The starting design was a 63-residue minibinder, with one strand and two helices, set against a DUF695 domain-containing protein from Flavobacteriales.

Target sequence: MGLLSFFKSNKEDLDWDTIRSTEGVYPPNSITILMTETETGKPATGWLDLAYKDYPYKKYCPYNLQFSVEIDDSGSEELDMGTIEDYFKDLLKKECVVHVVARVATDFGMIMDMYIDNPEFAQATLMDLNEKEDKWIEFGCGFKYDPKWKEYRRIASLVG

Starting binder: KIIFIIKVKSNGKMSKSDLIKYGIDQLKEEQEYYEELLEESGGKDEEARKIYEIISAAIKSLR

Folding the sequences together gives this model.
Amino acid sequence: MGLLSFFKSNKEDLDWDTIRSTEGVYPPNSITILMTETETGKPATGWLDLAYKDYPYKKYCPYNLQFSVEIDDSGSEELDMGTIEDYFKDLLKKECVVHVVARVATDFGMIMDMYIDNPEFAQATLMDLNEKEDKWIEFGCGFKYDPKWKEYRRIASLVG
Amino acid sequence: KIIFIIKVKSNGKMSKSDLIKYGIDQLKEEQEYYEELLEESGGKDEEARKIYEIISAAIKSLR
């Protein structure tokens, strides 16, 4: 028996099922507003949550879910992107821990970057919603295994 | 290309929704300055126009 493995086992280790049920799983928000341009000179604006820079539980939420909604100019003044964010975030939170780390609007619509712990429930939920005849809004989504939170670090590097 | 960044100050009691609303208010105050520059130049101050327009886009996208 290795002595190092013995030392490791003597500490109180919280497993993910315990951690995810605590208030600390969602850190106090630290919002930075971003105002940028794309390579074509179009606005790309939104926010980044810097609370996640030193977030200790990243390894338990290794799946980046990039969520998008196309919003044209005629509909954008009548539909708040925060309403869209809340609808999908709350839907997924029924089955996942969901960290919405950034939201950016461009000339084609909005993109949310999320990190989640259970992509299977998220995928099933979004597929079921997408198959409904009366779905509220068209959306796109992509999942990426990102255990080091590389996409978050790329976005956070924009603010130094 | 980053044009402008605003870190929204928090007293530790504000929800994300409250932080966003406060950030929108900060942006509206900033935008008034550039609106004045545009009016003074008869719409000719190109740098002020660019900043005014990206602040408008940010306010809209944050709602």

The binder's strand paired, backbone to backbone, with the target's strand from Ile31 to Glu37. Its first helix covered target Ile31 and Trp47, while its second lay across target Met35, Pro43 and Thr45. Every structure and change in binding here was computed, not measured. Each design added mutations to the baseline, the best binder so far, which at first was the starting design.

The first design changed lysine 50 to asparagine in the second helix, where the lysine formed a salt bridge with target Glu37. The binder bearing it was predicted to engage the target less tightly than the baseline did. No reliable placement emerged, but losing the charge pair was a plausible cause.

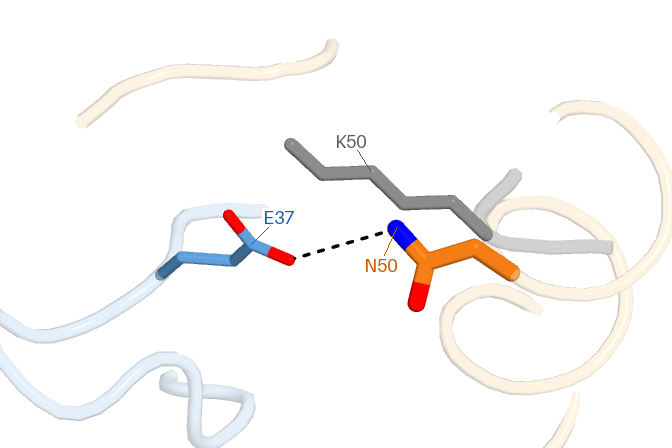
Lysine 50 to asparagine near target Glu37, with the old side chain gray, the new one orange and the target blue. Throughout, dashed lines are the polar contacts of just the one model drawn; the description keeps to bonds found in a majority of the models.

Next came lysine 1 to asparagine with leucine 62 to tyrosine. Lys1 shared a backbone hydrogen bond with target Glu37, and Leu62 nestled against target Ile33, Gly46 and Trp47. The pair seemed strongly unfavorable to predicted binding. The complex could not be modelled with confidence; tyrosine may have been too bulky, though neither mutation was tested alone.

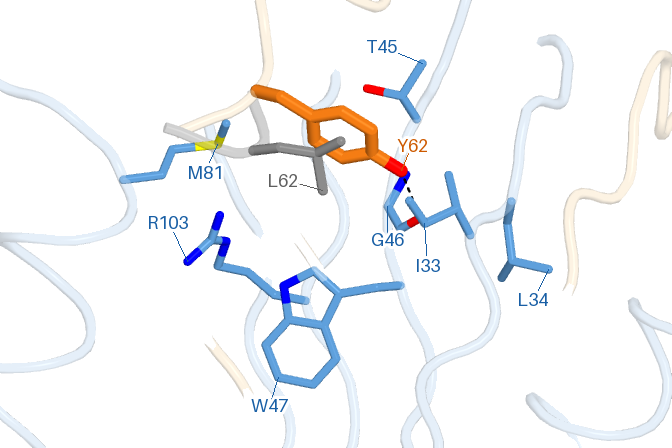
Leucine 62 to tyrosine among target Ile33, Gly46, Trp47 and Arg103.

Serine 61 to alanine altered a second-helix residue that hydrogen-bonded to target Thr45. I'd call it a loser for predicted binding. The binder's position was uncertain, but the missing hydroxyl offered a likely explanation.

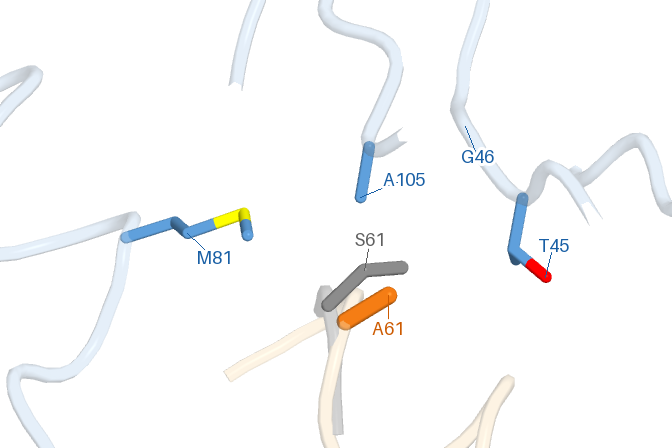
Serine 61 to alanine beside target Thr45, Gly46 and Met81.

Leucine 19 to valine shortened a first-helix side chain resting on target Asn29 and Ile31. This binder was expected to hold the target less tightly than the baseline. It gave no dependable structure, though valine may have lacked the reach.

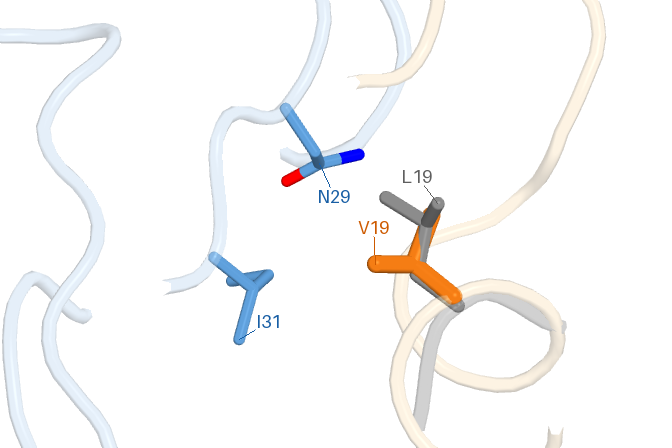
Leucine 19 to valine facing target Asn29 and Ile31.

Another design combined isoleucine 2 to leucine with isoleucine 54 to leucine. Ile2 lay against target Thr36 and Leu158, and Ile54 against target Met35, Thr36, Pro43 and Thr45. Together they seemed highly favorable to predicted binding, and both entered the baseline. Leu2 made a backbone hydrogen bond to target Thr36, Leu54 stayed on target Met35 and Pro43, and binder Lys1 and Ile3 lost their backbone pairing. These contacts did not explain the gain, and neither mutation could be credited alone.

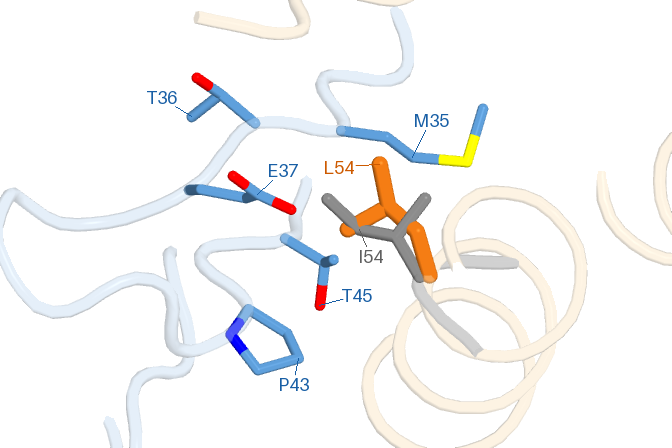
Isoleucine 54 to leucine among target Met35, Thr36, Pro43 and Thr45.

Leucine 19 to valine was tried on this new baseline, where the leucine still touched target Asn29 and Ile31. Going by the prediction, I'd call it a loser again. Valine kept only target Ile31, and binder Met14 lost a backbone hydrogen bond to target Asn29, consistent with a side chain too short for the site.

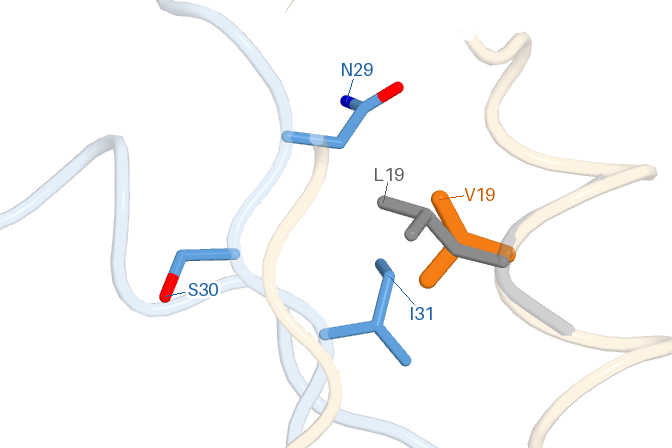
Leucine 19 to valine beside target Asn29, Ser30 and Ile31.

Isoleucine 5 to threonine changed a strand residue in contact with target Thr32 and Val159. The resulting binder was modelled as engaging far less tightly than the baseline. Threonine only grazed the target strand and no longer met target Val159, suggesting that a larger, nonpolar side chain mattered here.

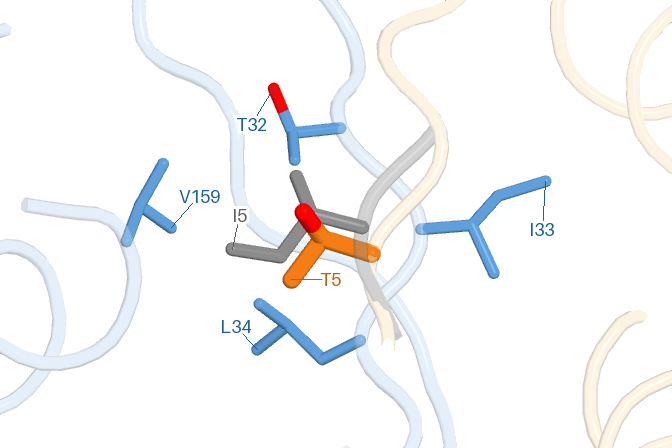
Isoleucine 5 to threonine near target Thr32, Leu34 and Val159.

Leucine 19 to phenylalanine put a ring where the leucine met target Asn29 and Ile31. It appeared very unfavorable to computed binding. No trustworthy arrangement was found, but with valine also losing, the site seemed to prefer leucine's size and shape.

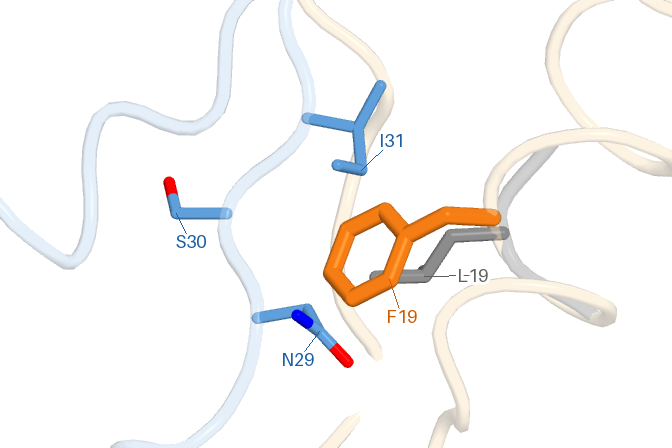
Leucine 19 to phenylalanine beside target Asn29, Ser30 and Ile31.

Isoleucine 6 to leucine altered a strand residue whose backbone paired with target Ile33. I'd call it a predicted winner, and it joined the baseline. Leucine kept the pairing and added side-chain contact with the same residue, while binder Lys7 and Leu54 gained contact with target Thr32 and Thr36, respectively. Moving the side chain's branch away from the backbone probably improved the fit.

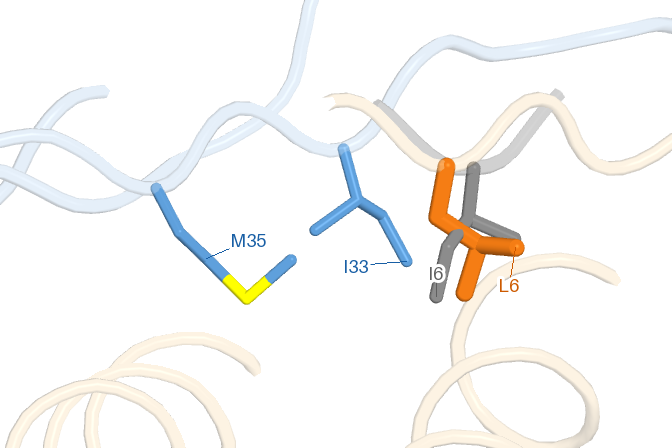
Isoleucine 6 to leucine next to target Ile33 and Met35.

Serine 61 to alanine returned on this baseline, where the serine hydrogen-bonded to target Thr45 and leaned on target Met81. The binder bearing it was predicted to engage far less tightly. Its placement was again unresolved, but the repeated loss pointed to the hydroxyl.

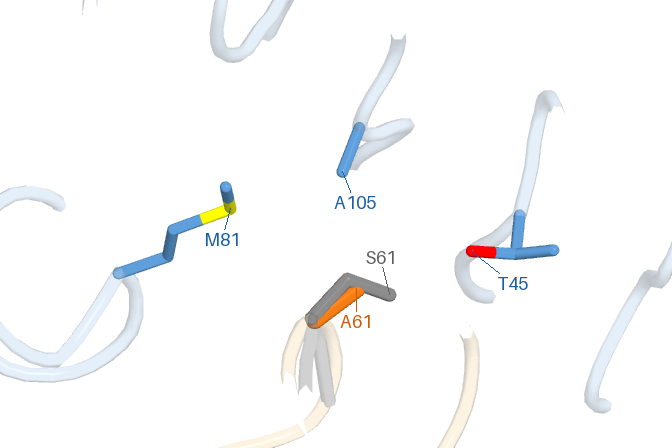
Serine 61 to alanine near target Thr45, Met81 and Ala105.

Isoleucine 20 to leucine changed a first-helix residue lying on target Ile31 and Trp47. It seemed favorable to predicted binding and was carried forward. Leucine retained only target Trp47. Nearby, binder Lys16 switched its salt bridge from target Asp49 to Glu85, also approaching the target's like-charged Lys89. The benefit may have come from this rearrangement, though the contacts left the cause unclear.

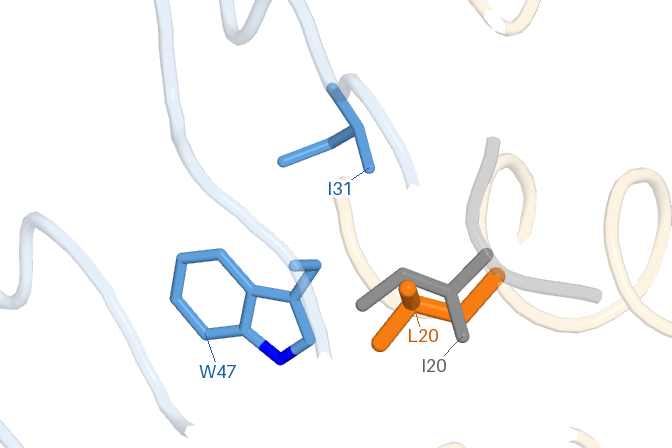
Isoleucine 20 to leucine facing target Ile31 and Trp47.

Isoleucine 55 to alanine came with lysine 60 to arginine, both in the second helix. Ile55 only brushed target Met35, while Lys60 formed a salt bridge with target Asp73. I'd call the pair a heavy loser for modelled binding. Alanine still brushed target Met35, and arginine found no lasting partner. Either the lost bridge or weaker packing within the binder could have been responsible.

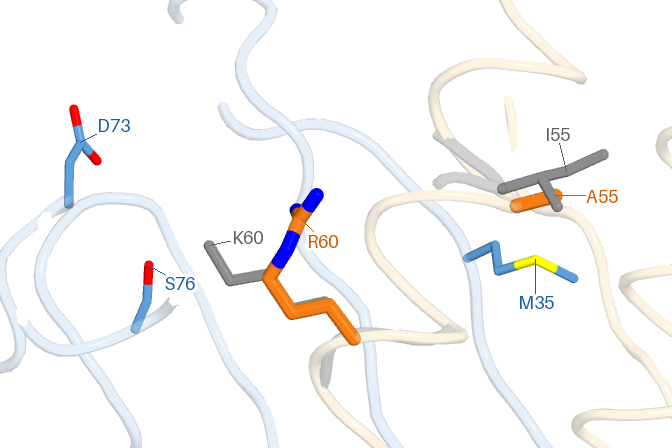
Lysine 60 to arginine and isoleucine 55 to alanine, with target Met35, Asp73 and Ser76.

Leucine 62 to isoleucine reshaped the side chain seated on target Ile33, Gly46 and Trp47. This binder was computed to engage far less tightly than the baseline. Isoleucine kept the same partners, so local contacts did not explain the drop. Binder Val8 lost target Ile33 and binder Lys16 swapped back to target Asp49, hinting at a wider shift.

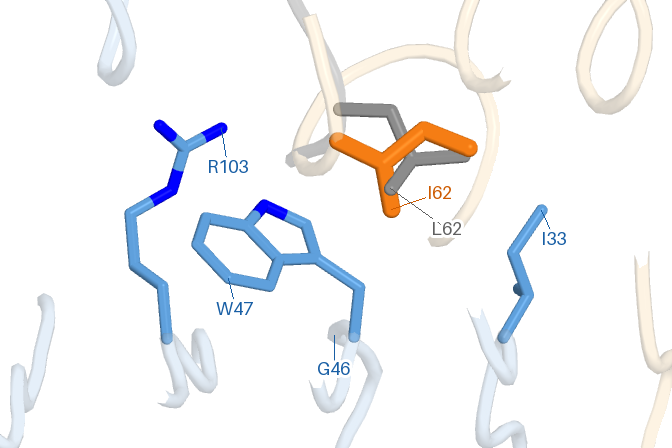
Leucine 62 to isoleucine among target Ile33, Gly46, Trp47 and Arg103.

Phenylalanine 4 to leucine was paired with lysine 50 to arginine. Phe4 met target Met35 through both backbone and side chain, and Lys50 bridged to target Glu37. The combination seemed inconsequential for predicted binding and was not kept. Both replacements preserved those interactions, with arginine also lying against target Glu37, so similar chemistry apparently sufficed.

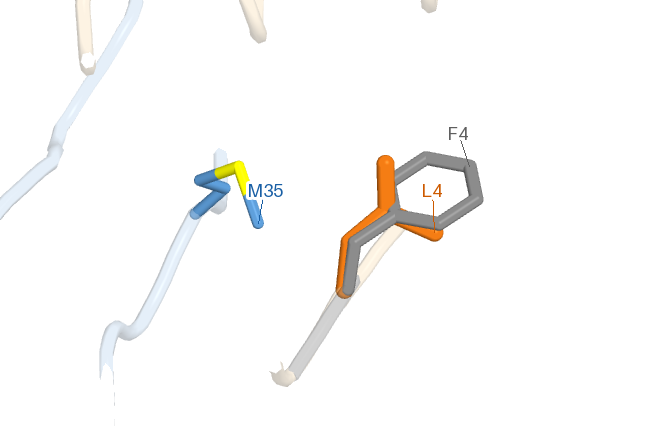
Phenylalanine 4 to leucine beside target Met35.

Isoleucine 5 to threonine was then combined with lysine 7 to alanine. Ile5 rested on target Val159, while Lys7 skimmed target Ile31 and Thr32. I'd call this design a big loser in predicted binding. Threonine touched target Thr32 in place of Val159, and alanine remained marginal. Threonine's earlier result made it the likelier cause.

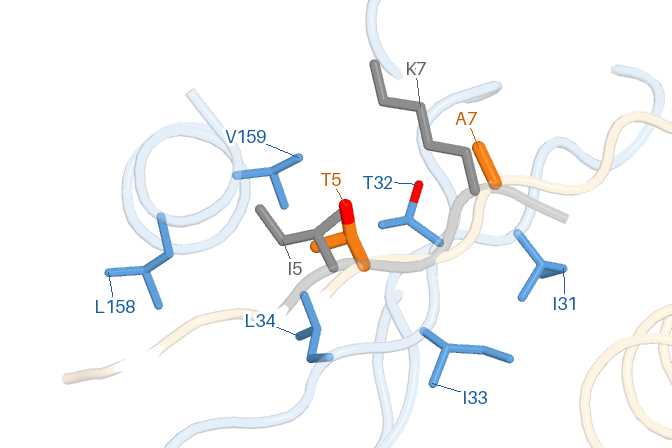
Isoleucine 5 to threonine and lysine 7 to alanine, near target Ile31, Thr32 and Val159.

Isoleucine 3 to threonine changed a loop residue in only glancing contact with target Leu34, Met35 and Thr36. The binder bearing it was expected to engage far less tightly than the baseline. Threonine gained packing and a hydrogen bond with target Thr36, so the contacts left this loss unexplained.

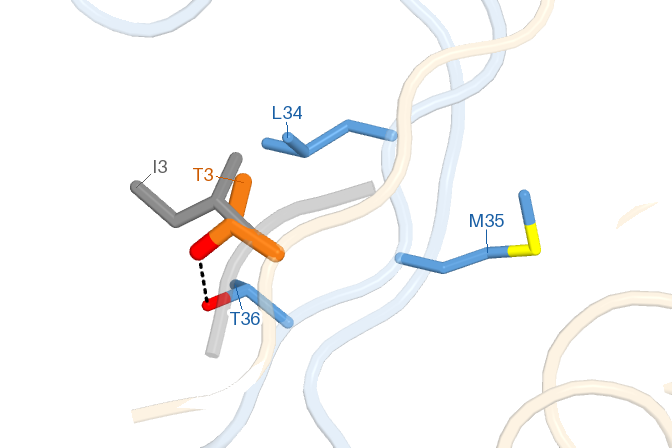
Isoleucine 3 to threonine along target Leu34, Met35 and Thr36.

Leucine 54 to serine accompanied arginine 63 to lysine. Leu54 covered target Met35, Thr36, Pro43 and Thr45, while the terminal Arg63 touched target Asp80 and shared a backbone hydrogen bond with target Gly82. The pair appeared strongly unfavorable to computed binding. No convincing complex emerged. Replacing a well-packed leucine with a small polar residue was a plausible cause, although it was not isolated.

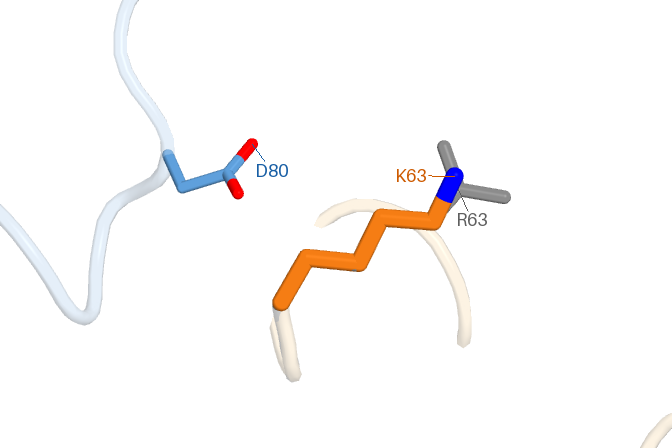
Arginine 63 to lysine beside target Asp80.

Lysine 7 to serine was tested with serine 61 to glutamate. Lys7 scarcely reached target Ile31 and Thr32, whereas Ser61 hydrogen-bonded to target Thr45 and, through its backbone, to target Arg103. I'd call the pair a major loser for predicted binding. The binding geometry remained uncertain. Glutamate may have been too long and charged to replace serine, though position 7 could have contributed.

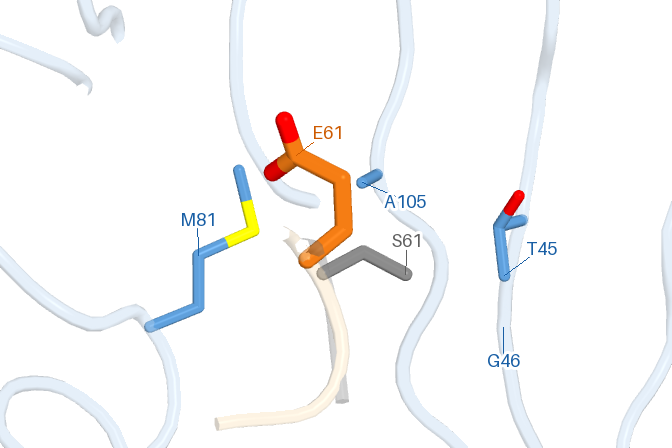
Serine 61 to glutamate among target Thr45, Gly46, Met81 and Ala105.

The best design carried four isoleucine-to-leucine mutations, at positions 2, 6, 20 and 54. It had a confidently modelled interface and was predicted to bind far better than the starting design.

Final binder: KLIFILKVKSNGKMSKSDLLKYGIDQLKEEQEYYEELLEESGGKDEEARKIYELISAAIKSLR

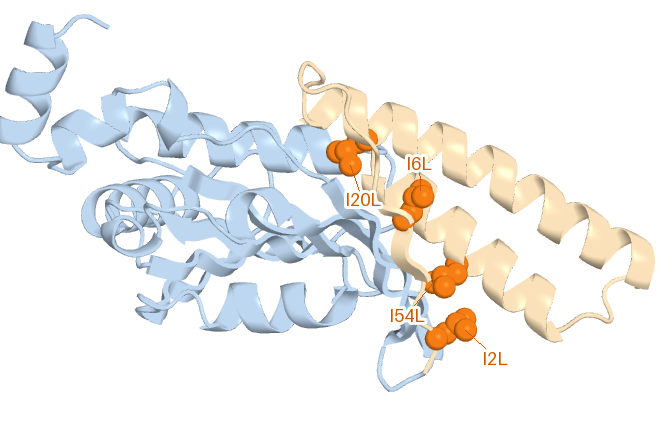
The final complex, with the target pale blue, the binder pale orange and the mutated side chains as orange spheres.

The predictions favored a binder whose backbone at positions 4, 6 and 8 paired with target Met35, Ile33 and Ile31, surrounded by closely fitting nonpolar side chains. Shape mattered even between isomers: leucine was preferred over isoleucine at binder positions 6, 20 and 62, and jointly at 2 and 54. Leucine also suited position 19, while isoleucine outperformed threonine at 3 and 5.

Among polar contacts, the predictions favored binder Ser61 against target Thr45 and a positive charge at binder position 50 opposite target Glu37, with weaker evidence for binder Lys60 near target Asp73. They argued against losing the serine's hydroxyl, placing valine or phenylalanine at position 19, or putting small polar residues at the binder's nonpolar contacts.